# Mutating a minibinder against GTP diphosphokinase

Our target is GTP diphosphokinase from Bacilli: MNQWDQFLTPYKQAVDELKVKLKGMRKQYEVGEQASPIEFVTGRVKPIASIIDKANKRQIPFDRLREEMYDIAGLRMMCQFVEDIDVVVNILRQRKDFKVIEERDYIRNTKESGYRSYHVIIEYPIEHYKAKNLYWLRFRFVH

We start from this 63-residue minibinder: MPPRMSWADWQKYSAAALRMLKKMKRDGSGDPDAYLDELDLTPEERPMILELFRIMAREDDED

A model of the two together, with the target as the first chain:
């Protein structure tokens, strides 16, 4: 396992855990015969080349990537309506297993390109054998 | 045991490796050794840049 694989493993773990948590939330709506606010969830870890490119452009030292790059890992959630995005974002704000640290509303402040999304950055804890480390992940909501 | 580069080594050589990757993608393929031959590398630099390039080339390009 090379140094990048070791570095990215907690990010891959966080994505997998969050996908399970969000899919579980969707399932609870389906059991309750309610329309789910989430159509589907995907998640990814940024390719190593993209991490390096961004770090060089932002002058982030590689030994500070965890502390300074917020989008190494991310999830994408498809919602049918903007109101469904608001429901999910409110749930994220109230969760106790991670902390929302930043939100940006690109739906109501639409970029000229027509790109419409809502961004949430969270701080997610991963328990290690001897320590708990905090990892940043970006949620992107589209409709 | 394969040698491990420090984060400082990766940061030092990453710009060259990234330029190689982008050039090979523009060209549609190529031999990494041919691109390295075009660079005026020291014997110490070549294996470090090649290893970094190999790792980057195996990952999916996204963003």
């Amino acid at each position: 396992m090379n140094q990048w694989d070791q570095f990215l493993t907690p990010y891959k773990q966080a994505v997998d855990e969050l996908k399970v948590k969000l899919k579980g939330m969707r399932k609870q709506y389906e059991v309750g015969e309610q329309a789910s606010p989430i159509e589907f969830v995907t998640g990814r870890v940024k390719p190593i080349a993209s991490i390096i490119d961004k770090a060089n452009k932002r002058q982030i030292p590689f030994d500070r990537l965890r502390e300074e790059m917020y989008d190494i890992a991310g999830l994408r959630m498809m919602c049918q309506f903007v109101e469904d995005i608001d429901v999910v974002v409110n749930i994220l704000r109230q969760r106790k297993d991670f902390k929302v640290i930043e939100e940006r509303d690109y739906i109501r402040n639409t970029k000229e390109s027509g790109y419409r999304s809502y961004h949430v950055i969270i701080e997610y804890p991963i328990e290690h054998y001897k320590a708990k480390n905090l990892y940043w992940l970006r949620f992107r909501f589209v409709h | 045991m394969p040698p491990r580069m420090s984060w400082a080594d990766w940061q030092k050589y990453s710009a060259a490796a990234l330029r190689m990757l982008k050039k090979m993608k523009r060209d549609g393929s190529g031999d990494p050794d041919a691109y390295l031959d075009e660079l005026d590398l020291t014997p110490e630099e070549r294996p470090m840049i090649l290893e970094l390039f190999r790792i980057m080339a195996r990952e999916d390009d996204e963003d």

Every structure here, and every gain, loss or tie, is a computed estimate rather than a measurement.

1. We begin with Q11N and S14T together, and the mutant scores below the starting design, which remains the incumbent. Both positions lie in the binder's first helix. There Q11 hydrogen-bonds to the backbone of target I60 and F62 and rests against P61 and F62, while binder S14 fits against target I52 and F62. The mutant cannot be placed reliably. Asparagine may be too short to reach that backbone, or threonine too bulky, but we cannot separate the two effects.

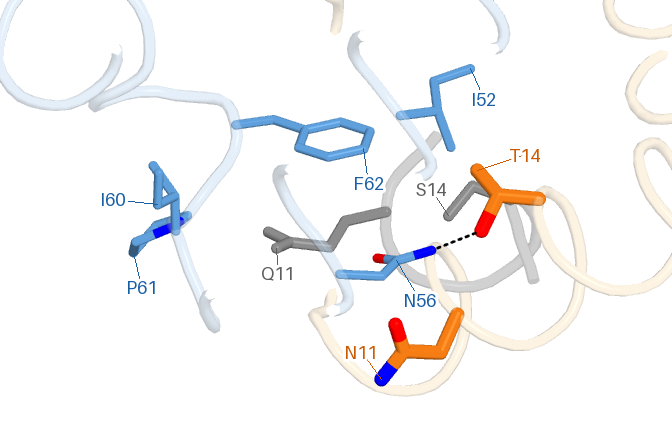
Q11N and S14T, with old side chains in gray, new ones in orange, and target I52, N56, I60, P61 and F62 in blue. Each close-up shows one of several predicted models, with close polar atoms joined by dashes; the description keeps to bonds found in a majority of the models.

2. In the third helix, L52I with I55L leaves the modelled interaction about as strong as before. Binder position 52 goes from no lasting contact to grazing target I52. Binder I55 only brushes target N2 and I48, whereas leucine settles against target W4 and I48, and binder W10 picks up target I52. The extra hydrophobic contact brings no clear benefit, so we keep the incumbent.

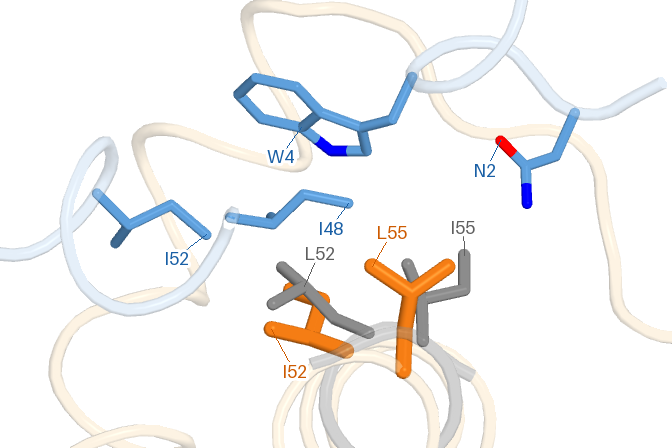
The binder mutations L52I and I55L beside target N2, W4, I48 and I52.

3. M56L, also in the third helix, is predicted to bind better. The methionine lies against target A49 and I52, and the leucine against I48 and A49. A branched, less flexible side chain plausibly suits this aliphatic patch and costs less to hold still. The gain comes even though the salt bridge from binder K22 to target D53 disappears. This mutant becomes the incumbent.

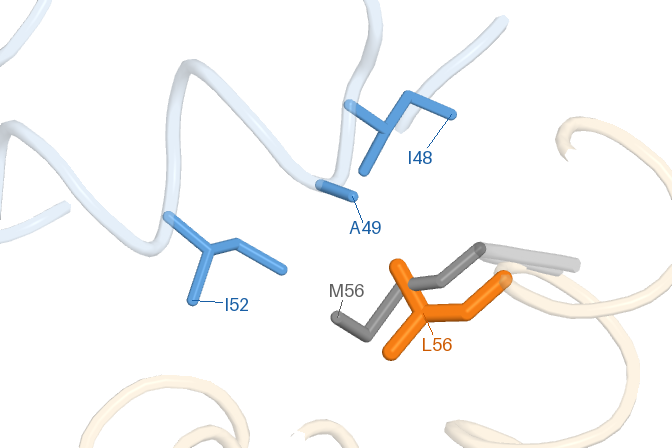
Binder M56L with target I48, A49 and I52.

4. Combining W7A and Q11M gives a tie with the incumbent in silico. In the first helix, binder W7 spreads over target Q3, W4, F7, F62 and D63, of which alanine keeps only F62 and D63. Binder M11 gives up the glutamine's backbone hydrogen bonds and lies against target W4, I52, A55, F62 and L65. Elsewhere, binder S14 trades its contact with target F62 for a hydrogen bond to target W4, binder W10 loses its hydrogen bond to target Q3, and the salt bridge returns. Gains and losses may cancel, and neither mutation is adopted here.

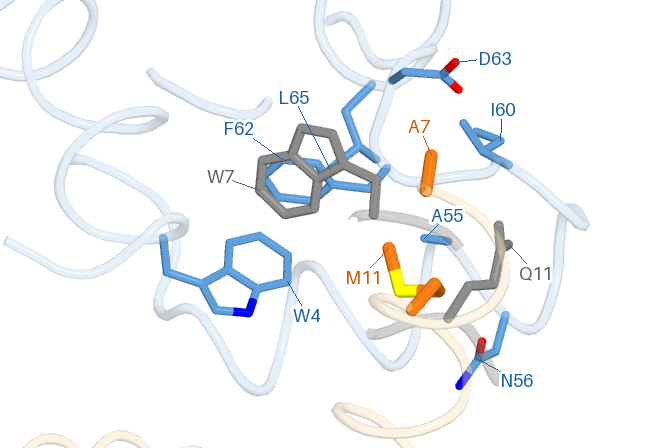
W7A and Q11M among target W4, A55, N56, I60, F62, D63 and L65.

5. With L56F and R58Y in the third helix, the modelled interaction gets weaker. In the incumbent, binder L56 meets target I48 and A49, and binder R58 forms a salt bridge with target D5. The mutant has no dependable docking. Tyrosine removes the charge, and phenylalanine may crowd the patch; either could be responsible, and we drop both.

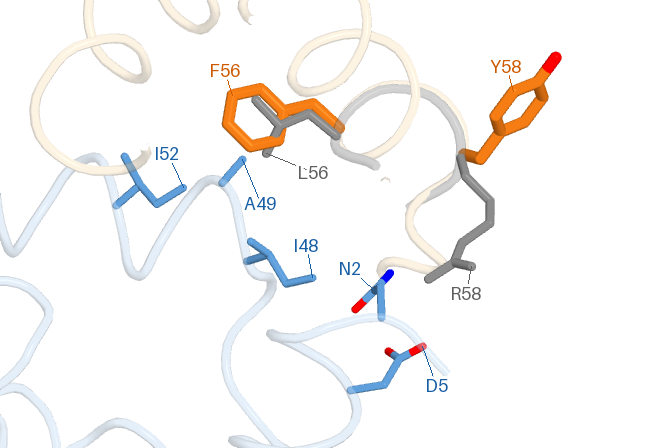
L56F and R58Y near target N2, D5, I48, A49 and I52.

6. Next come M5N and S14W, a pair that scores far below the incumbent. Binder M5, in the opening loop, only skims target Q3. Binder S14 is tucked against target I52 and F62 and, in this incumbent, hydrogen-bonds to target N56. No trustworthy complex emerges for the mutant. A tryptophan forced into a serine's space is the natural suspect, although this pair does not isolate it. Both are discarded.

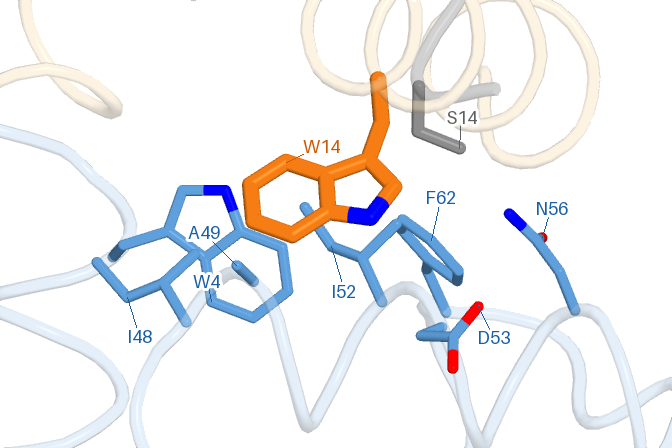
S14W laid onto the earlier design's pose, with target residues including W4, I52, N56 and F62.

7. W10D, alone in the first helix, is predicted to bind far worse. The tryptophan hydrogen-bonds to target Q3 and leans on the aromatic rings of target W4 and F62. With aspartate, the binder finds no convincing placement. A short, charged side chain probably cannot cover those rings and is costly to bury beside them, so W10 stays.

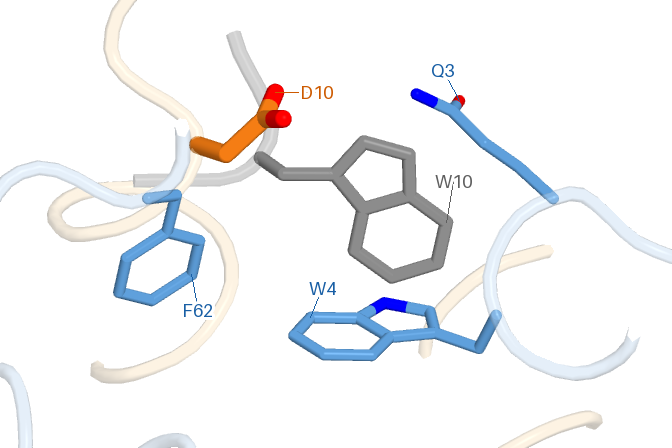
W10D superimposed on the earlier design's pose, next to target Q3, W4 and F62.

8. Near the binder's N terminus, P2I scores level with the incumbent. Neither proline nor isoleucine makes lasting contact from this loop position. Farther away, binder W10 gains target I52 while binder L18 loses it, the salt bridge to target D53 re-forms, and binder Q11 loses its hydrogen bond to target I60. Position 2 seems to lie outside the interface, and we retain the proline.

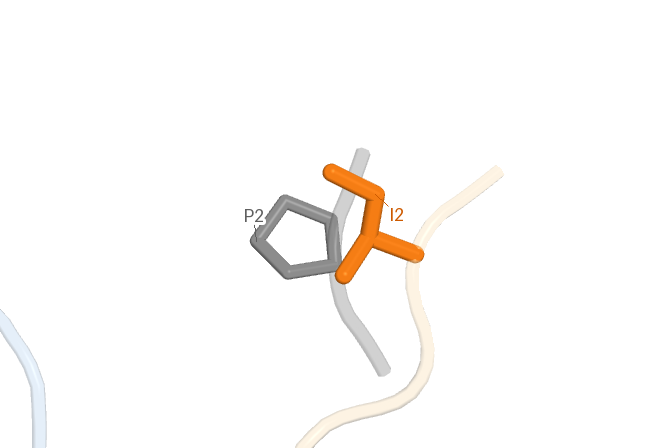
P2I, with no target residue near enough to be drawn.

9. Back in the third helix, L56W underperforms in silico. Leucine sits against target I48 and A49, but the tryptophan mutant yields no reliable arrangement to inspect. The large ring may not fit there, which would agree with the phenylalanine in mutant 5. The incumbent stands.

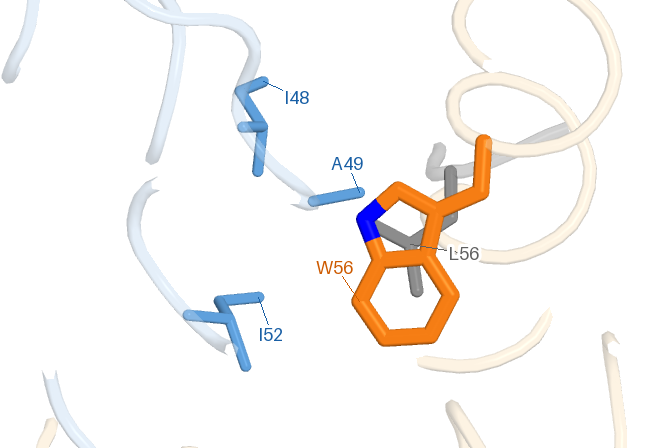
Binder L56W beside target I48, A49 and I52.

10. At the same position, L56A scores below the incumbent. Alanine loses the leucine's hold on target I48 and A49 and makes no stable contact of its own. Neighbouring binder I55 shifts from target N2 to I48, apparently without making up the difference. This site seems to need enough hydrophobic bulk to reach the target, but less than an aromatic ring, and we keep leucine.

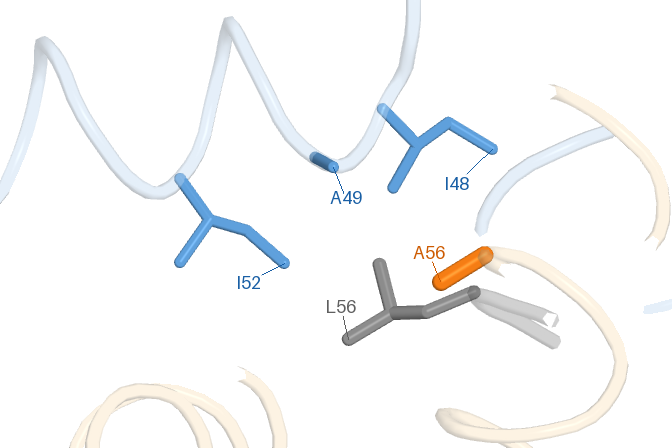
Binder L56A opposite target I48, A49 and I52.

11. When W7M and L18N enter the first helix together, the modelled interaction gets much weaker. Binder W7 covers target Q3, W4, F7, F62 and D63, and binder L18 lies along target A49, I52 and D53. The mutant's position on the target is uncertain. Since mutant 4 tolerates losing W7, a polar asparagine against the largely nonpolar surface is the likelier cause, though it is not tested alone. Neither mutation is kept.

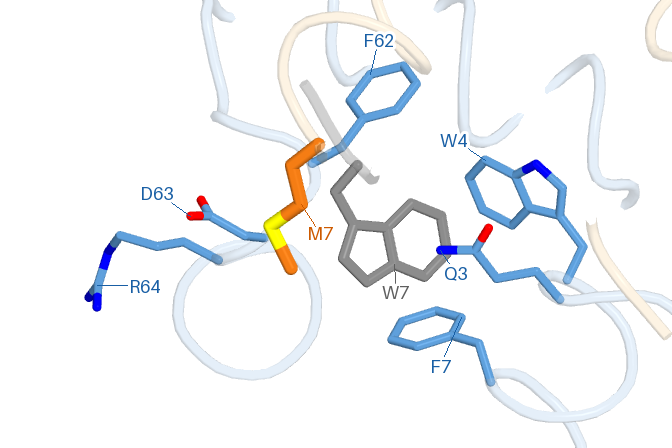
W7M laid onto the earlier design's pose, with target Q3, W4, F7, F62, D63 and R64.

12. S14M by itself underperforms by a wide margin in silico. Serine fits against target I52 and F62 and hydrogen-bonds to target N56, whereas methionine leaves no credible bound model. This time the loss belongs to position 14 alone. Together with mutants 1 and 6, it suggests a tight space that favors a small hydroxyl-bearing residue despite its hydrophobic neighbours. Serine stays.

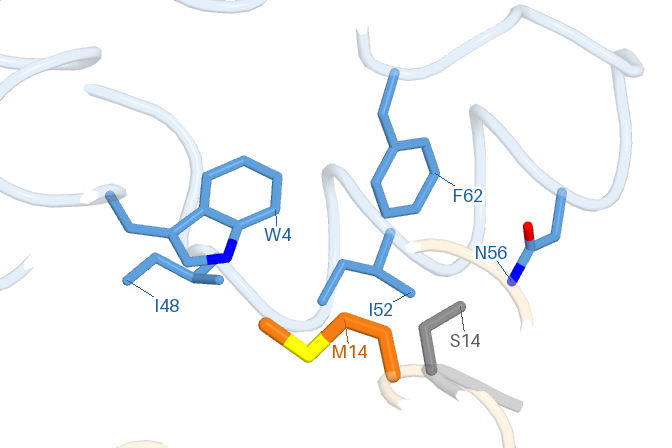
S14M placed on the earlier design's pose, among target W4, I48, I52, N56 and F62.

13. Taken alone, I55L makes no appreciable difference to predicted binding. In this incumbent the isoleucine rests on target N2, which leucine only grazes. The salt bridge to target D53 reappears, and binder L18 slips off target I52. As in mutant 2, either isomer seems acceptable at this third-helix position, and the incumbent is unchanged.

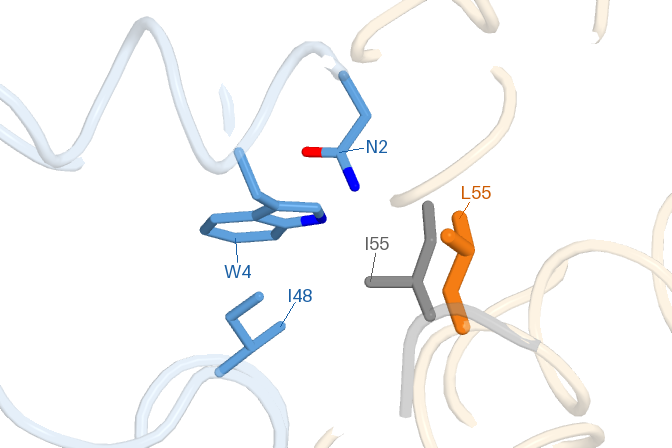
I55L with target N2, W4 and I48.

14. R4N, in the binder's opening loop, scores far above the incumbent. The arginine, which hydrogen-bonds to target Q6 in the starting design, by now has no persistent partner, and asparagine merely brushes target Q3. The larger changes are elsewhere. Binder W7 withdraws from target Q3, W4 and F7, binder W10 reaches target F7, binder S14 hydrogen-bonds to target W4, and binder K22 pairs with target D53 again. Removing the long, charged side chain may let the first helix seat differently, since the local contacts hardly explain the gain. We carry R4N forward.

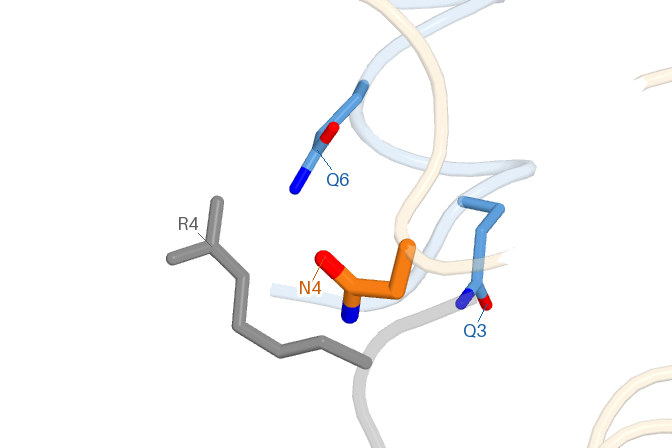
R4N near target Q3 and Q6, with the old binder laid onto the new pose.

15. On this new incumbent, W10L is predicted to bind worse. Tryptophan spans target Q3, W4, F7 and F62, while leucine reaches only Q3 and F62. Binder W7 returns to target Q3 and W4, and binder M5 gains a backbone hydrogen bond with Q3. However, binder S14 loses its bond to target W4, and binder L18 leaves target I52. Hydrophobicity alone appears insufficient at position 10, where the broad ring probably matters, so we keep it.

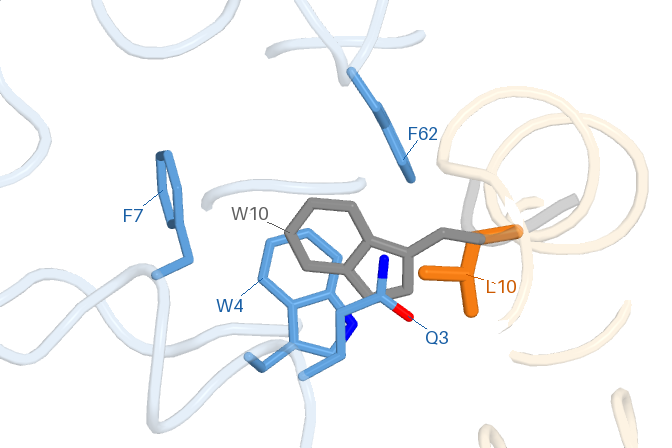
W10L against target Q3, W4, F7 and F62.

16. The first-helix pair W7A and A15I outperforms the incumbent in silico. Binder W7 now touches only target F62 and D63, and alanine retains D63. At binder position 15, isoleucine just skims target I52 and N56, as alanine does. These contacts do not account for the improvement, and neither mutation can take the credit alone. Both pass into the new incumbent.

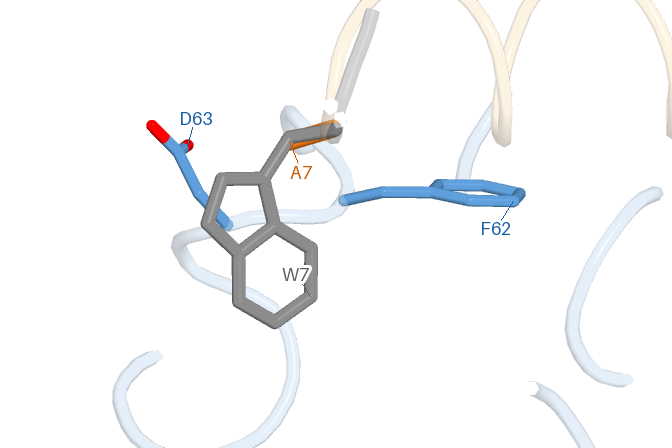
W7A beside target F62 and D63.

17. With N4A, the modelled interaction holds about steady. In the current incumbent, this loop asparagine lies against target Q3 and hydrogen-bonds to target Q6, while alanine makes only glancing contact with Q3. That bond thus looks dispensable, and the gain in mutant 14 may owe more to losing arginine than to acquiring asparagine. We stay with N4.

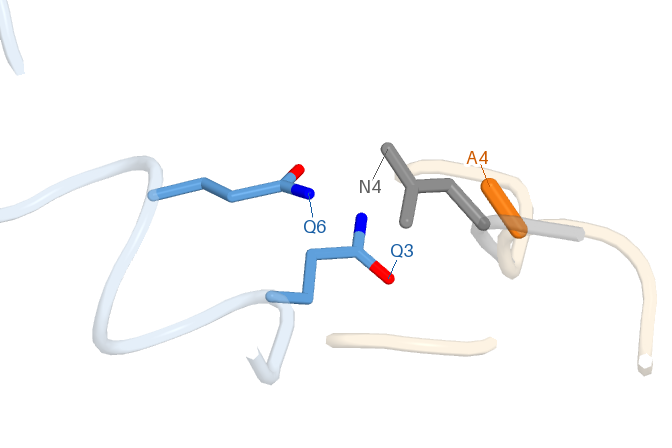
N4A with target Q3 and Q6.

18. Pairing I15T with L52P gives a mutant predicted to bind far worse. Both original residues are peripheral: binder I15 lightly touches target I52 and N56, and binder L52 grazes target W4. No well-defined complex is obtained after the change. Proline lacks the backbone NH that a helix needs, so it may disrupt the third helix, though a contribution from threonine in the first cannot be excluded. We reject the pair.

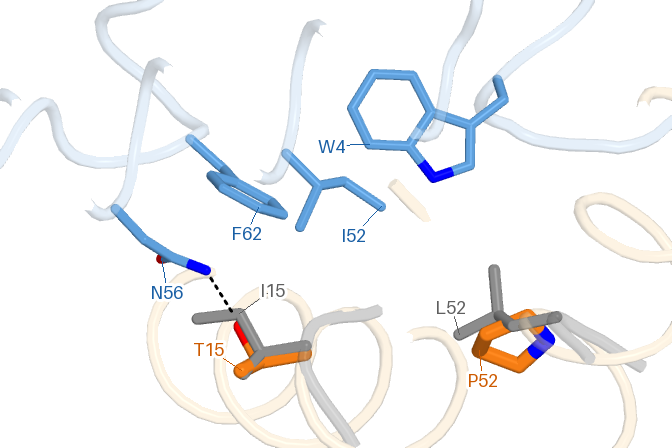
The binder mutations I15T and L52P with target W4, I52, N56 and F62.

The best design overall is mutant 16, which carries R4N, W7A, A15I and M56L. It scores far above the starting design, and its interface is predicted with confidence.

Its sequence is: MPPNMSAADWQKYSIAALRMLKKMKRDGSGDPDAYLDELDLTPEERPMILELFRILAREDDED

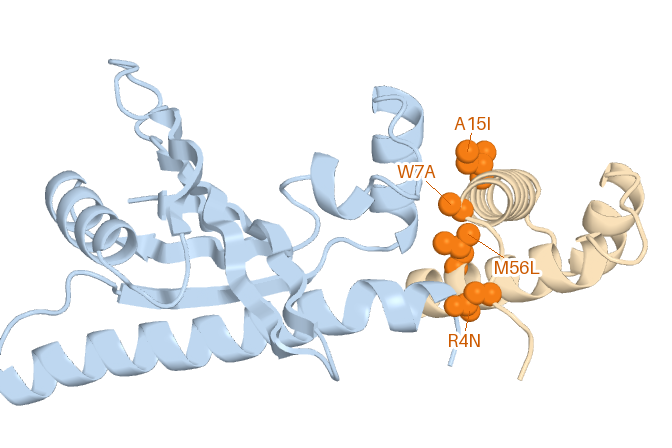
The whole final complex, with the target in pale blue, the binder in pale orange and the side chains that differ from the start as orange spheres.

So what does this target want? The predictions favor a first helix that lays a broad aromatic side chain, W10, across target Q3, W4, F7 and F62. They also favor a small serine at binder position 14, fitted against target I52 and F62 and hydrogen-bonded to target W4. In the best design, binder Q11 bonds to the backbone of target I60 and F62, although methionine is tolerated there alongside W7A, and binder L18 supplies nonpolar cover for target A49 and I52.

On the third helix, the preferred residue among those tried at position 56 is the medium-sized, aliphatic leucine, which meets target I48, A49 and I52. Binder E59 rests on target P47 and I48 and bonds to the backbone of I48 and A49, but is never varied. Binder position 55 accepts isoleucine or leucine, position 4 does well with asparagine or alanine in place of arginine, and position 7 need not be large. The salt bridge from binder K22 to target D53 comes and goes without tracking the outcome.

The predictions argue against bulk at binder position 14, a smaller or charged residue at 10, and either alanine or a large aromatic at 56. On the weaker evidence of paired mutations, they also discourage a polar residue at 18 and a proline within the third helix.